# Exploring a minibinder for a Glutamicibacter nicotianae DUF3090 domain-containing protein

Target sequence: MTATVNEFNWPDRVVIGTIGAPGSRTFYLQARAGSELSSIALEKQQAAVVAEMIDEMLDQLSTVKGNPFNVPEHTPVELVDNDPLEEVNESFRVGSMNLGWDATVAQVVLEAFSLNDEDDENFDPDGPGAVMRVRMPVGTARAFAMRTHEIVAAGRPMCANCGYPIDPDGHTCRDENGQ

Starting binder: MKEIIIEKDIELPEGTTLEDVRKEVREATKEYVKALNEYREEQEEALENGEEPPEPLIGYLIIRIYFANN

All structures and outcomes here come from computed predictions, not from measurements of binding.

## Asparagine 70 to tryptophan

Problem: The starting binder, our first template, ends in Asn70, which has no steady target contact. Is predicted binding preserved with tryptophan there?

Solution: Yes, essentially preserved, and the template stays. Trp70 lies against the target's Gln45, Gln46 and Val49, while binder Leu61 loses side-chain contact with target Trp101. The gain and loss may offset each other.

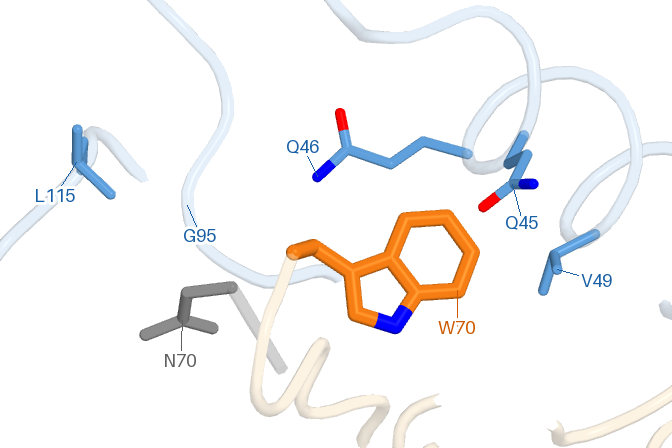
Asparagine 70 to tryptophan (old side chain gray, new orange), with target Gln45, Gln46 and Val49 in blue. In every panel, a dashed line is a polar contact in that particular model; the text goes by what most predictions agree on, which may be fewer bonds.

## Asparagine 37 to aspartate, tyrosine 60 to lysine, phenylalanine 67 to leucine

Problem: Binder Asn37 hydrogen-bonds to the target's Lys65 backbone, Tyr60 grazes target Trp101, and Phe67 covers target Gln46, Val49, Ser96 and Met97. Estimate whether aspartate, lysine and leucine, respectively, improve, impair or maintain binding.

Solution: They likely maintain it, and none is kept. Asp37 loses the hydrogen bond, Lys60 still grazes Trp101, and the smaller Leu67 retains only Gln46. A new contact between binder Arg40 and target Val64 may partly compensate.

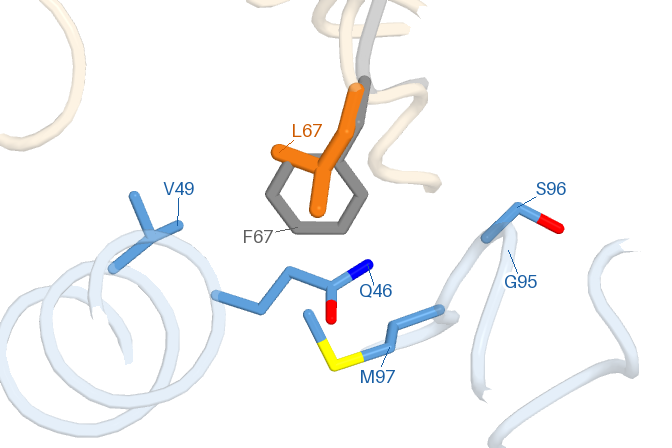
Phenylalanine 67 to leucine, near target Gln46, Val49, Ser96 and Met97.

## Arginine 22 to lysine

Problem: Arg22, on the binder's helix, forms a salt bridge with target Glu52 and touches Glu56. Is the lysine mutant predicted to be the better binder?

Solution: No, predicted comparable, so arginine remains. Lys22 touches Glu52 without the salt bridge, and binder Val21 loses target Val49. Keeping a positive charge beside this acidic patch may be enough.

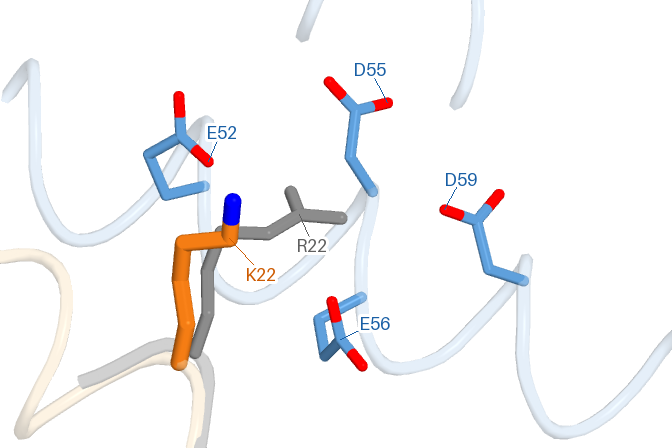
Arginine 22 to lysine, near target Glu52 and Glu56.

## Valine 33 to glutamate, tyrosine 60 to aspartate, phenylalanine 67 to methionine

Problem: The binder's helical Val33 meets target Leu61 and Val64, while Tyr60 grazes target Trp101 and Phe67 covers the patch around target Val49. Is binding lost with glutamate, aspartate and methionine, respectively?

Solution: Yes, predicted binding declines, and all three are dropped. Glu33 hydrogen-bonds to target Thr63 but leaves Leu61, Asp60 makes little contact, and Met67 retains only Gln46. Binder Thr29, Leu36 and Asn37 also lose contacts. A charge beside hydrophobic residues is a plausible cause, though no replacement is isolated.

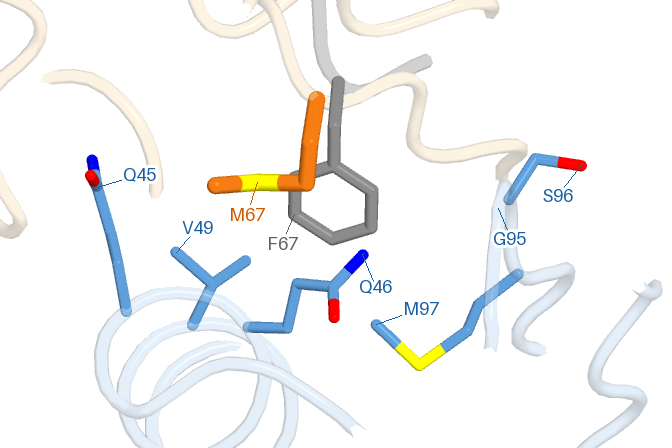
Phenylalanine 67 to methionine, near target Gln46, Val49, Ser96 and Met97.

## Valine 21 to isoleucine

Problem: Val21, on the binder's helix, rests against target Val49 and Met53. Is predicted binding preserved with isoleucine?

Solution: Yes, essentially preserved, and valine stays. Ile21 meets the same residues, so its extra carbon apparently adds little.

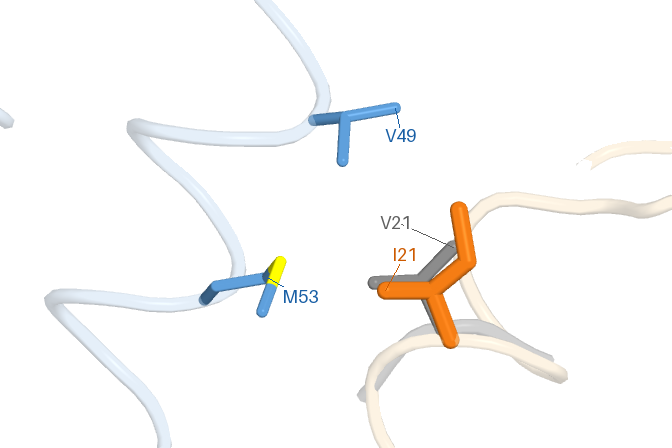
Valine 21 to isoleucine, beside target Val49 and Met53.

## Isoleucine 63 to phenylalanine

Problem: Ile63, in the binder's second strand, touches target Met53 and Met57, and its backbone hydrogen-bonds to target Leu99. Estimate whether phenylalanine improves, impairs or maintains binding.

Solution: It likely improves binding, and this mutant becomes the template. Phe63 keeps the same partners, although binder Val21 loses target Val49 and binder Arg64 eases away from target Asn98. The contacts alone do not explain the gain, but a larger ring may fit more snugly against the flexible methionines.

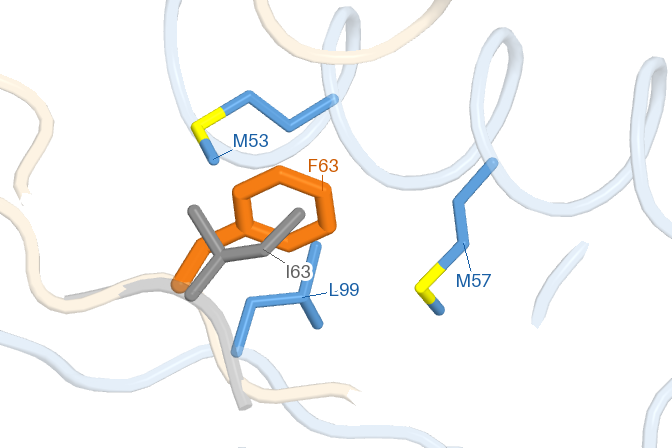
Isoleucine 63 to phenylalanine, with target Met53, Met57 and Leu99.

## Arginine 64 to histidine

Problem: The next binder residue, Arg64, only brushes the target's strand at Met97 and Asn98. Is the histidine mutant predicted to be the better binder?

Solution: No, predicted comparable, and it is set aside. His64 hydrogen-bonds to Asn98, but such a bond may merely replace one with water.

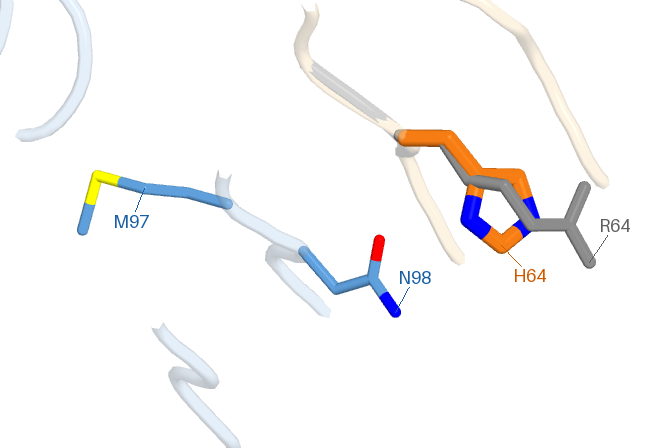
Arginine 64 to histidine, beside target Met97 and Asn98.

## Leucine 18 to methionine

Problem: Leu18, early in the binder's helix, contacts target Ala48, Val49 and Glu52. Is binding lost with methionine?

Solution: No, it is predicted to be preserved, and the template is unchanged. Met18 covers the same residues, as suits a similarly sized hydrophobic side chain, though binder Arg22 loses a salt bridge to target Glu56.

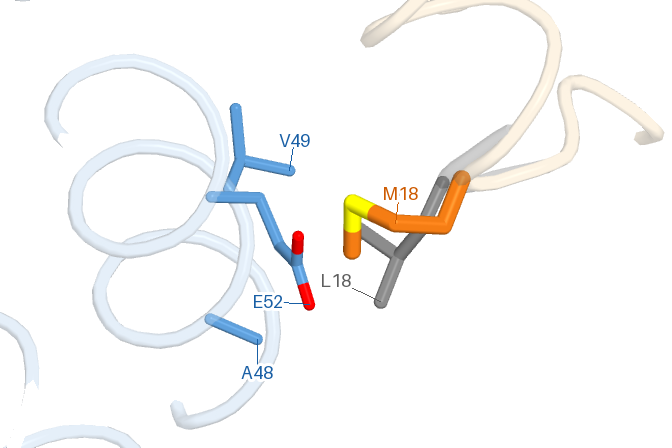
Leucine 18 to methionine, against target Ala48, Val49 and Glu52.

## Isoleucine 10 to glutamine

Problem: Ile10, in the binder's first strand, makes only faint contact with target Met53. Is predicted binding preserved with glutamine?

Solution: No, it is reduced, so isoleucine stays. Gln10 reaches Met53, but binder Phe63 loses target Met57 and binder Arg22 loses its salt bridge to target Glu56. The polar amide may disturb the hydrophobic cluster that positions Phe63.

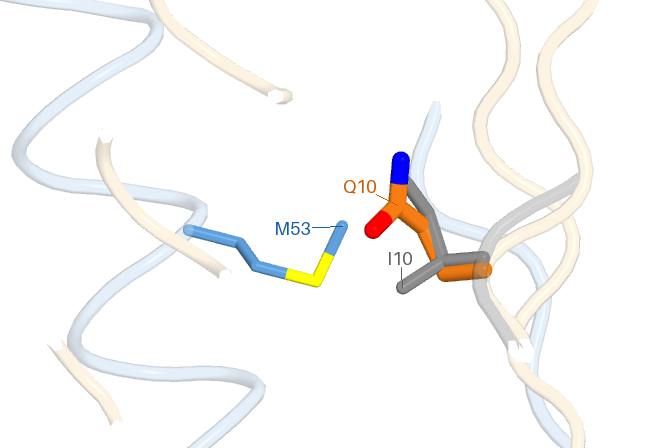
Isoleucine 10 to glutamine, near target Met53.

## Arginine 64 to leucine

Problem: Binder Arg64 sits lightly against target Met97 and Asn98. Estimate whether leucine improves, impairs or maintains binding.

Solution: It likely maintains binding and is not adopted. Leu64 is just as loosely engaged, suggesting that the charge here matters little.

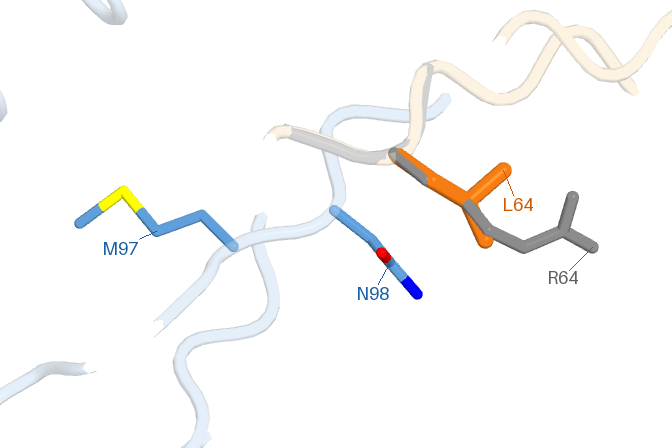
Arginine 64 to leucine, beside target Met97 and Asn98.

## Tyrosine 32 to phenylalanine, asparagine 37 to aspartate, tyrosine 60 to leucine

Problem: On the binder's helix, Tyr32 meets target Leu61 and Trp101, and Asn37 touches target Val64 and hydrogen-bonds to the Lys65 backbone. On its strand, Tyr60 grazes target Trp101. Is the mutant with phenylalanine, aspartate and leucine, respectively, predicted to be the better binder?

Solution: Yes, predicted better, and all three enter the template. Phe32 adds target Ala103 to its partners, Asp37 keeps the hydrogen bond, and Leu60 meets target Asp102. Binder Gly59 gains a backbone hydrogen bond to Ala103, while binder Leu18 loses target Ala48. Shedding the hydroxyl at 32 and extending the strand pairing may both help, but credit belongs to the group.

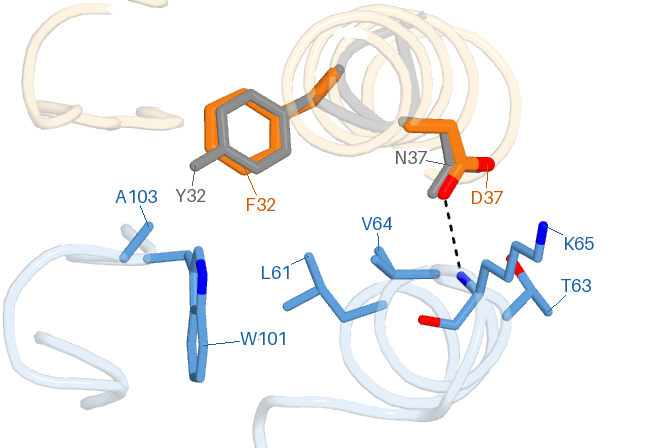
Tyrosine 32 to phenylalanine and asparagine 37 to aspartate, with target Leu61, Lys65, Trp101 and Ala103.

## Aspartate 37 to tyrosine

Problem: The template's Asp37 hydrogen-bonds to the backbone of Lys65, in a target loop. Is binding lost with tyrosine?

Solution: Yes, predicted binding declines, and aspartate remains. Tyr37 finds no steady partner, and binder Leu36 and Arg40 lose target Val64 and Pro68, respectively. Since an earlier mutant tolerates losing the hydrogen bond, this wider loosening by a bulky ring may matter more.

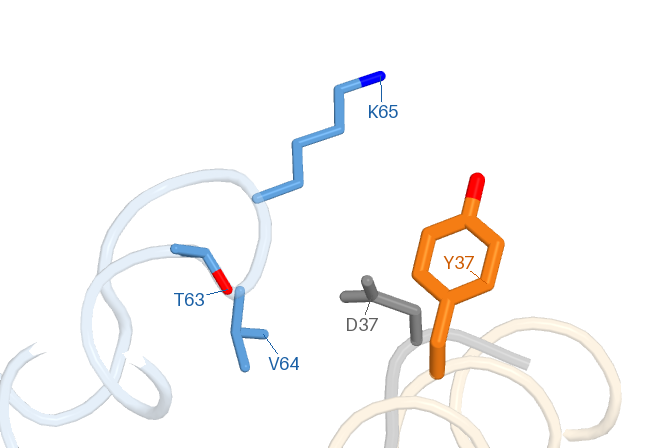
Aspartate 37 to tyrosine, near target Thr63, Val64 and Lys65.

## Arginine 64 to lysine

Problem: Binder Arg64 still only skims target Met97 and Asn98. Is predicted binding preserved with lysine?

Solution: Yes, essentially preserved, and the template stands. Lys64 has the same charge and equally faint contacts, so little seems to change.

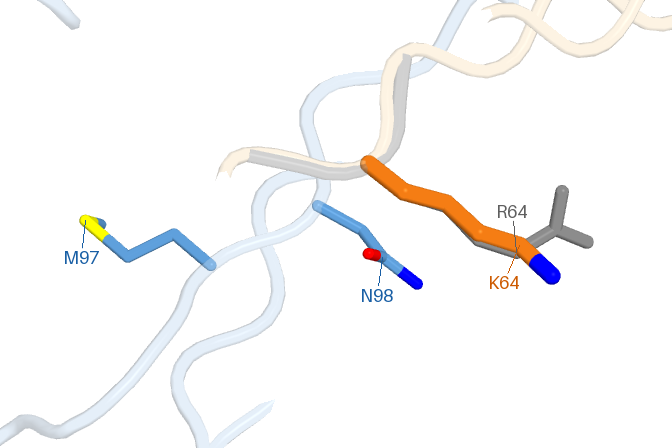
Arginine 64 to lysine, beside target Met97 and Asn98.

## Arginine 64 to asparagine

Problem: Binder Arg64 has little hold on target Met97 and Asn98. Estimate whether the shorter asparagine improves, impairs or maintains binding.

Solution: It likely maintains binding and is not carried forward. Asn64 hydrogen-bonds to Asn98, yet as with histidine, the bond appears to bring no net benefit.

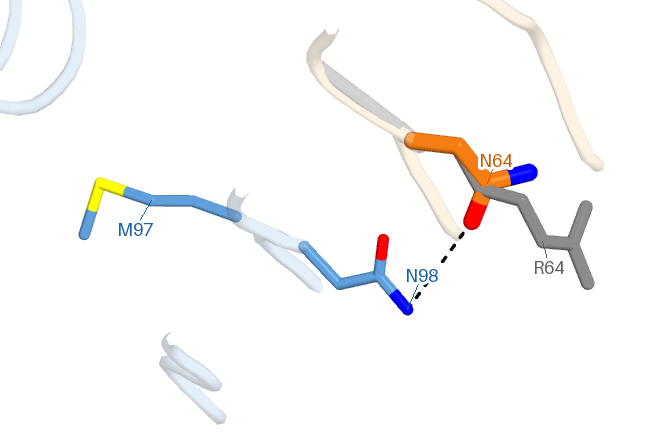
Arginine 64 to asparagine, beside target Met97 and Asn98.

## Leucine 60 to threonine

Problem: Leu60, on the binder's second strand, lies against target Asp102. Is the threonine mutant predicted to be the better binder?

Solution: No, predicted worse, so leucine is retained. Thr60 loses Asp102 and only grazes target Trp101, although binder Ile62 now reaches target Asn98. Leucine's longer nonpolar side chain probably covers this part of the strand better.

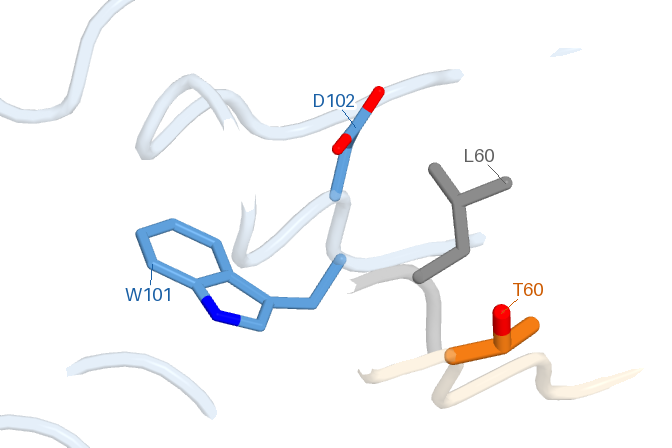
Leucine 60 to threonine, near target Trp101 and Asp102.

## Valine 25 to tyrosine, valine 33 to isoleucine, phenylalanine 67 to serine

Problem: Binder Val25 nestles against target Met53, Glu56 and Met57, Val33 meets target Leu61 and Val64, and Phe67 covers target Gln46, Val49, Ser96 and Met97. Is binding lost with tyrosine, isoleucine and serine, respectively?

Solution: Yes, predicted binding declines sharply, and none is kept. Tyr25 hydrogen-bonds to target Glu52 but loses Met57, Ile33 adds target Gln60, and Ser67 has no steady contact. Binder Val21 and Thr29 lose target Met53 and Met57, respectively. Tyrosine may wedge the helices apart while serine uncovers a hydrophobic patch, but their effects cannot be separated.

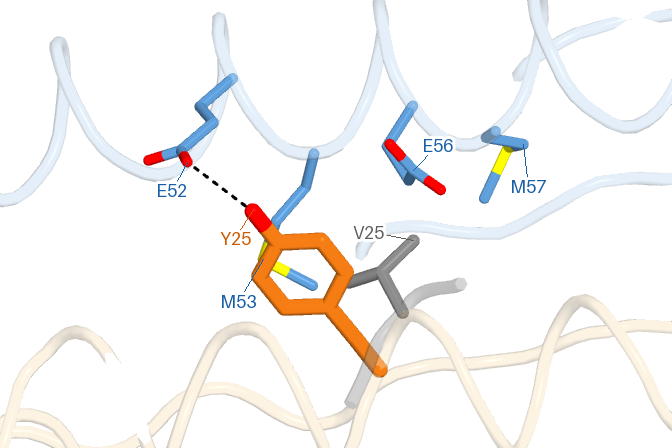
Valine 25 to tyrosine, with target Glu52, Met53, Glu56 and Met57.

## What this target wants from a binder

The best design carries tyrosine 32 to phenylalanine, asparagine 37 to aspartate, tyrosine 60 to leucine and isoleucine 63 to phenylalanine. It has a confidently modelled interface and is predicted to bind far better than the start.

Final binder: MKEIIIEKDIELPEGTTLEDVRKEVREATKEFVKALDEYREEQEEALENGEEPPEPLIGLLIFRIYFANN

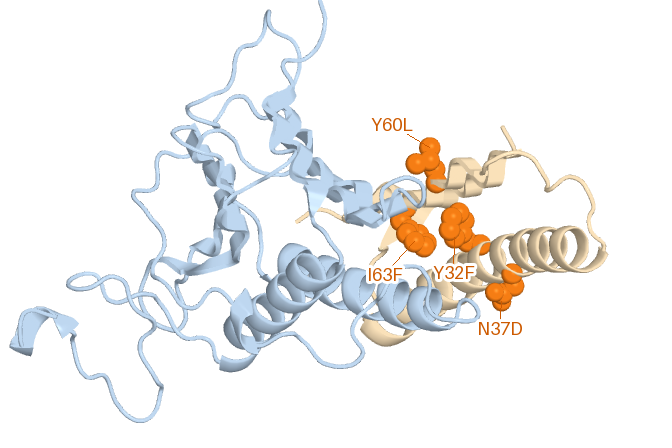
The final complex, with the target pale blue, the binder pale orange and side chains differing from the start as orange spheres.

The predictions favor a binder strand whose backbone at 59, 61, 63 and 65 pairs with target Ala103, Trp101, Leu99 and Met97. Along it, they prefer phenylalanine to isoleucine at 63 and leucine to threonine at 60. Phe67 covers its patch more fully than any replacement tried, though a mutant with leucine holds up. Position 64 tolerates charged, polar and nonpolar side chains.

On the binder's helix, the favored design sets compact residues at 21, 25, 29 and 33, along with Phe32, against the hydrophobic stripe of target Met53, Met57, Leu61 and Val64. Arg22 and Arg26 complement target Glu52 and Glu56, while a short polar residue at 37, Arg40 and Glu44 hold target Lys65.

The predictions argue against glutamine at binder position 10 and tyrosine at 37. Less certainly, because they appear only in combinations, they disfavor bulk at 25, charge at 33 and a tiny side chain at 67. Overall, they appear to reward close hydrophobic fit and strand pairing more than extra side-chain hydrogen bonds.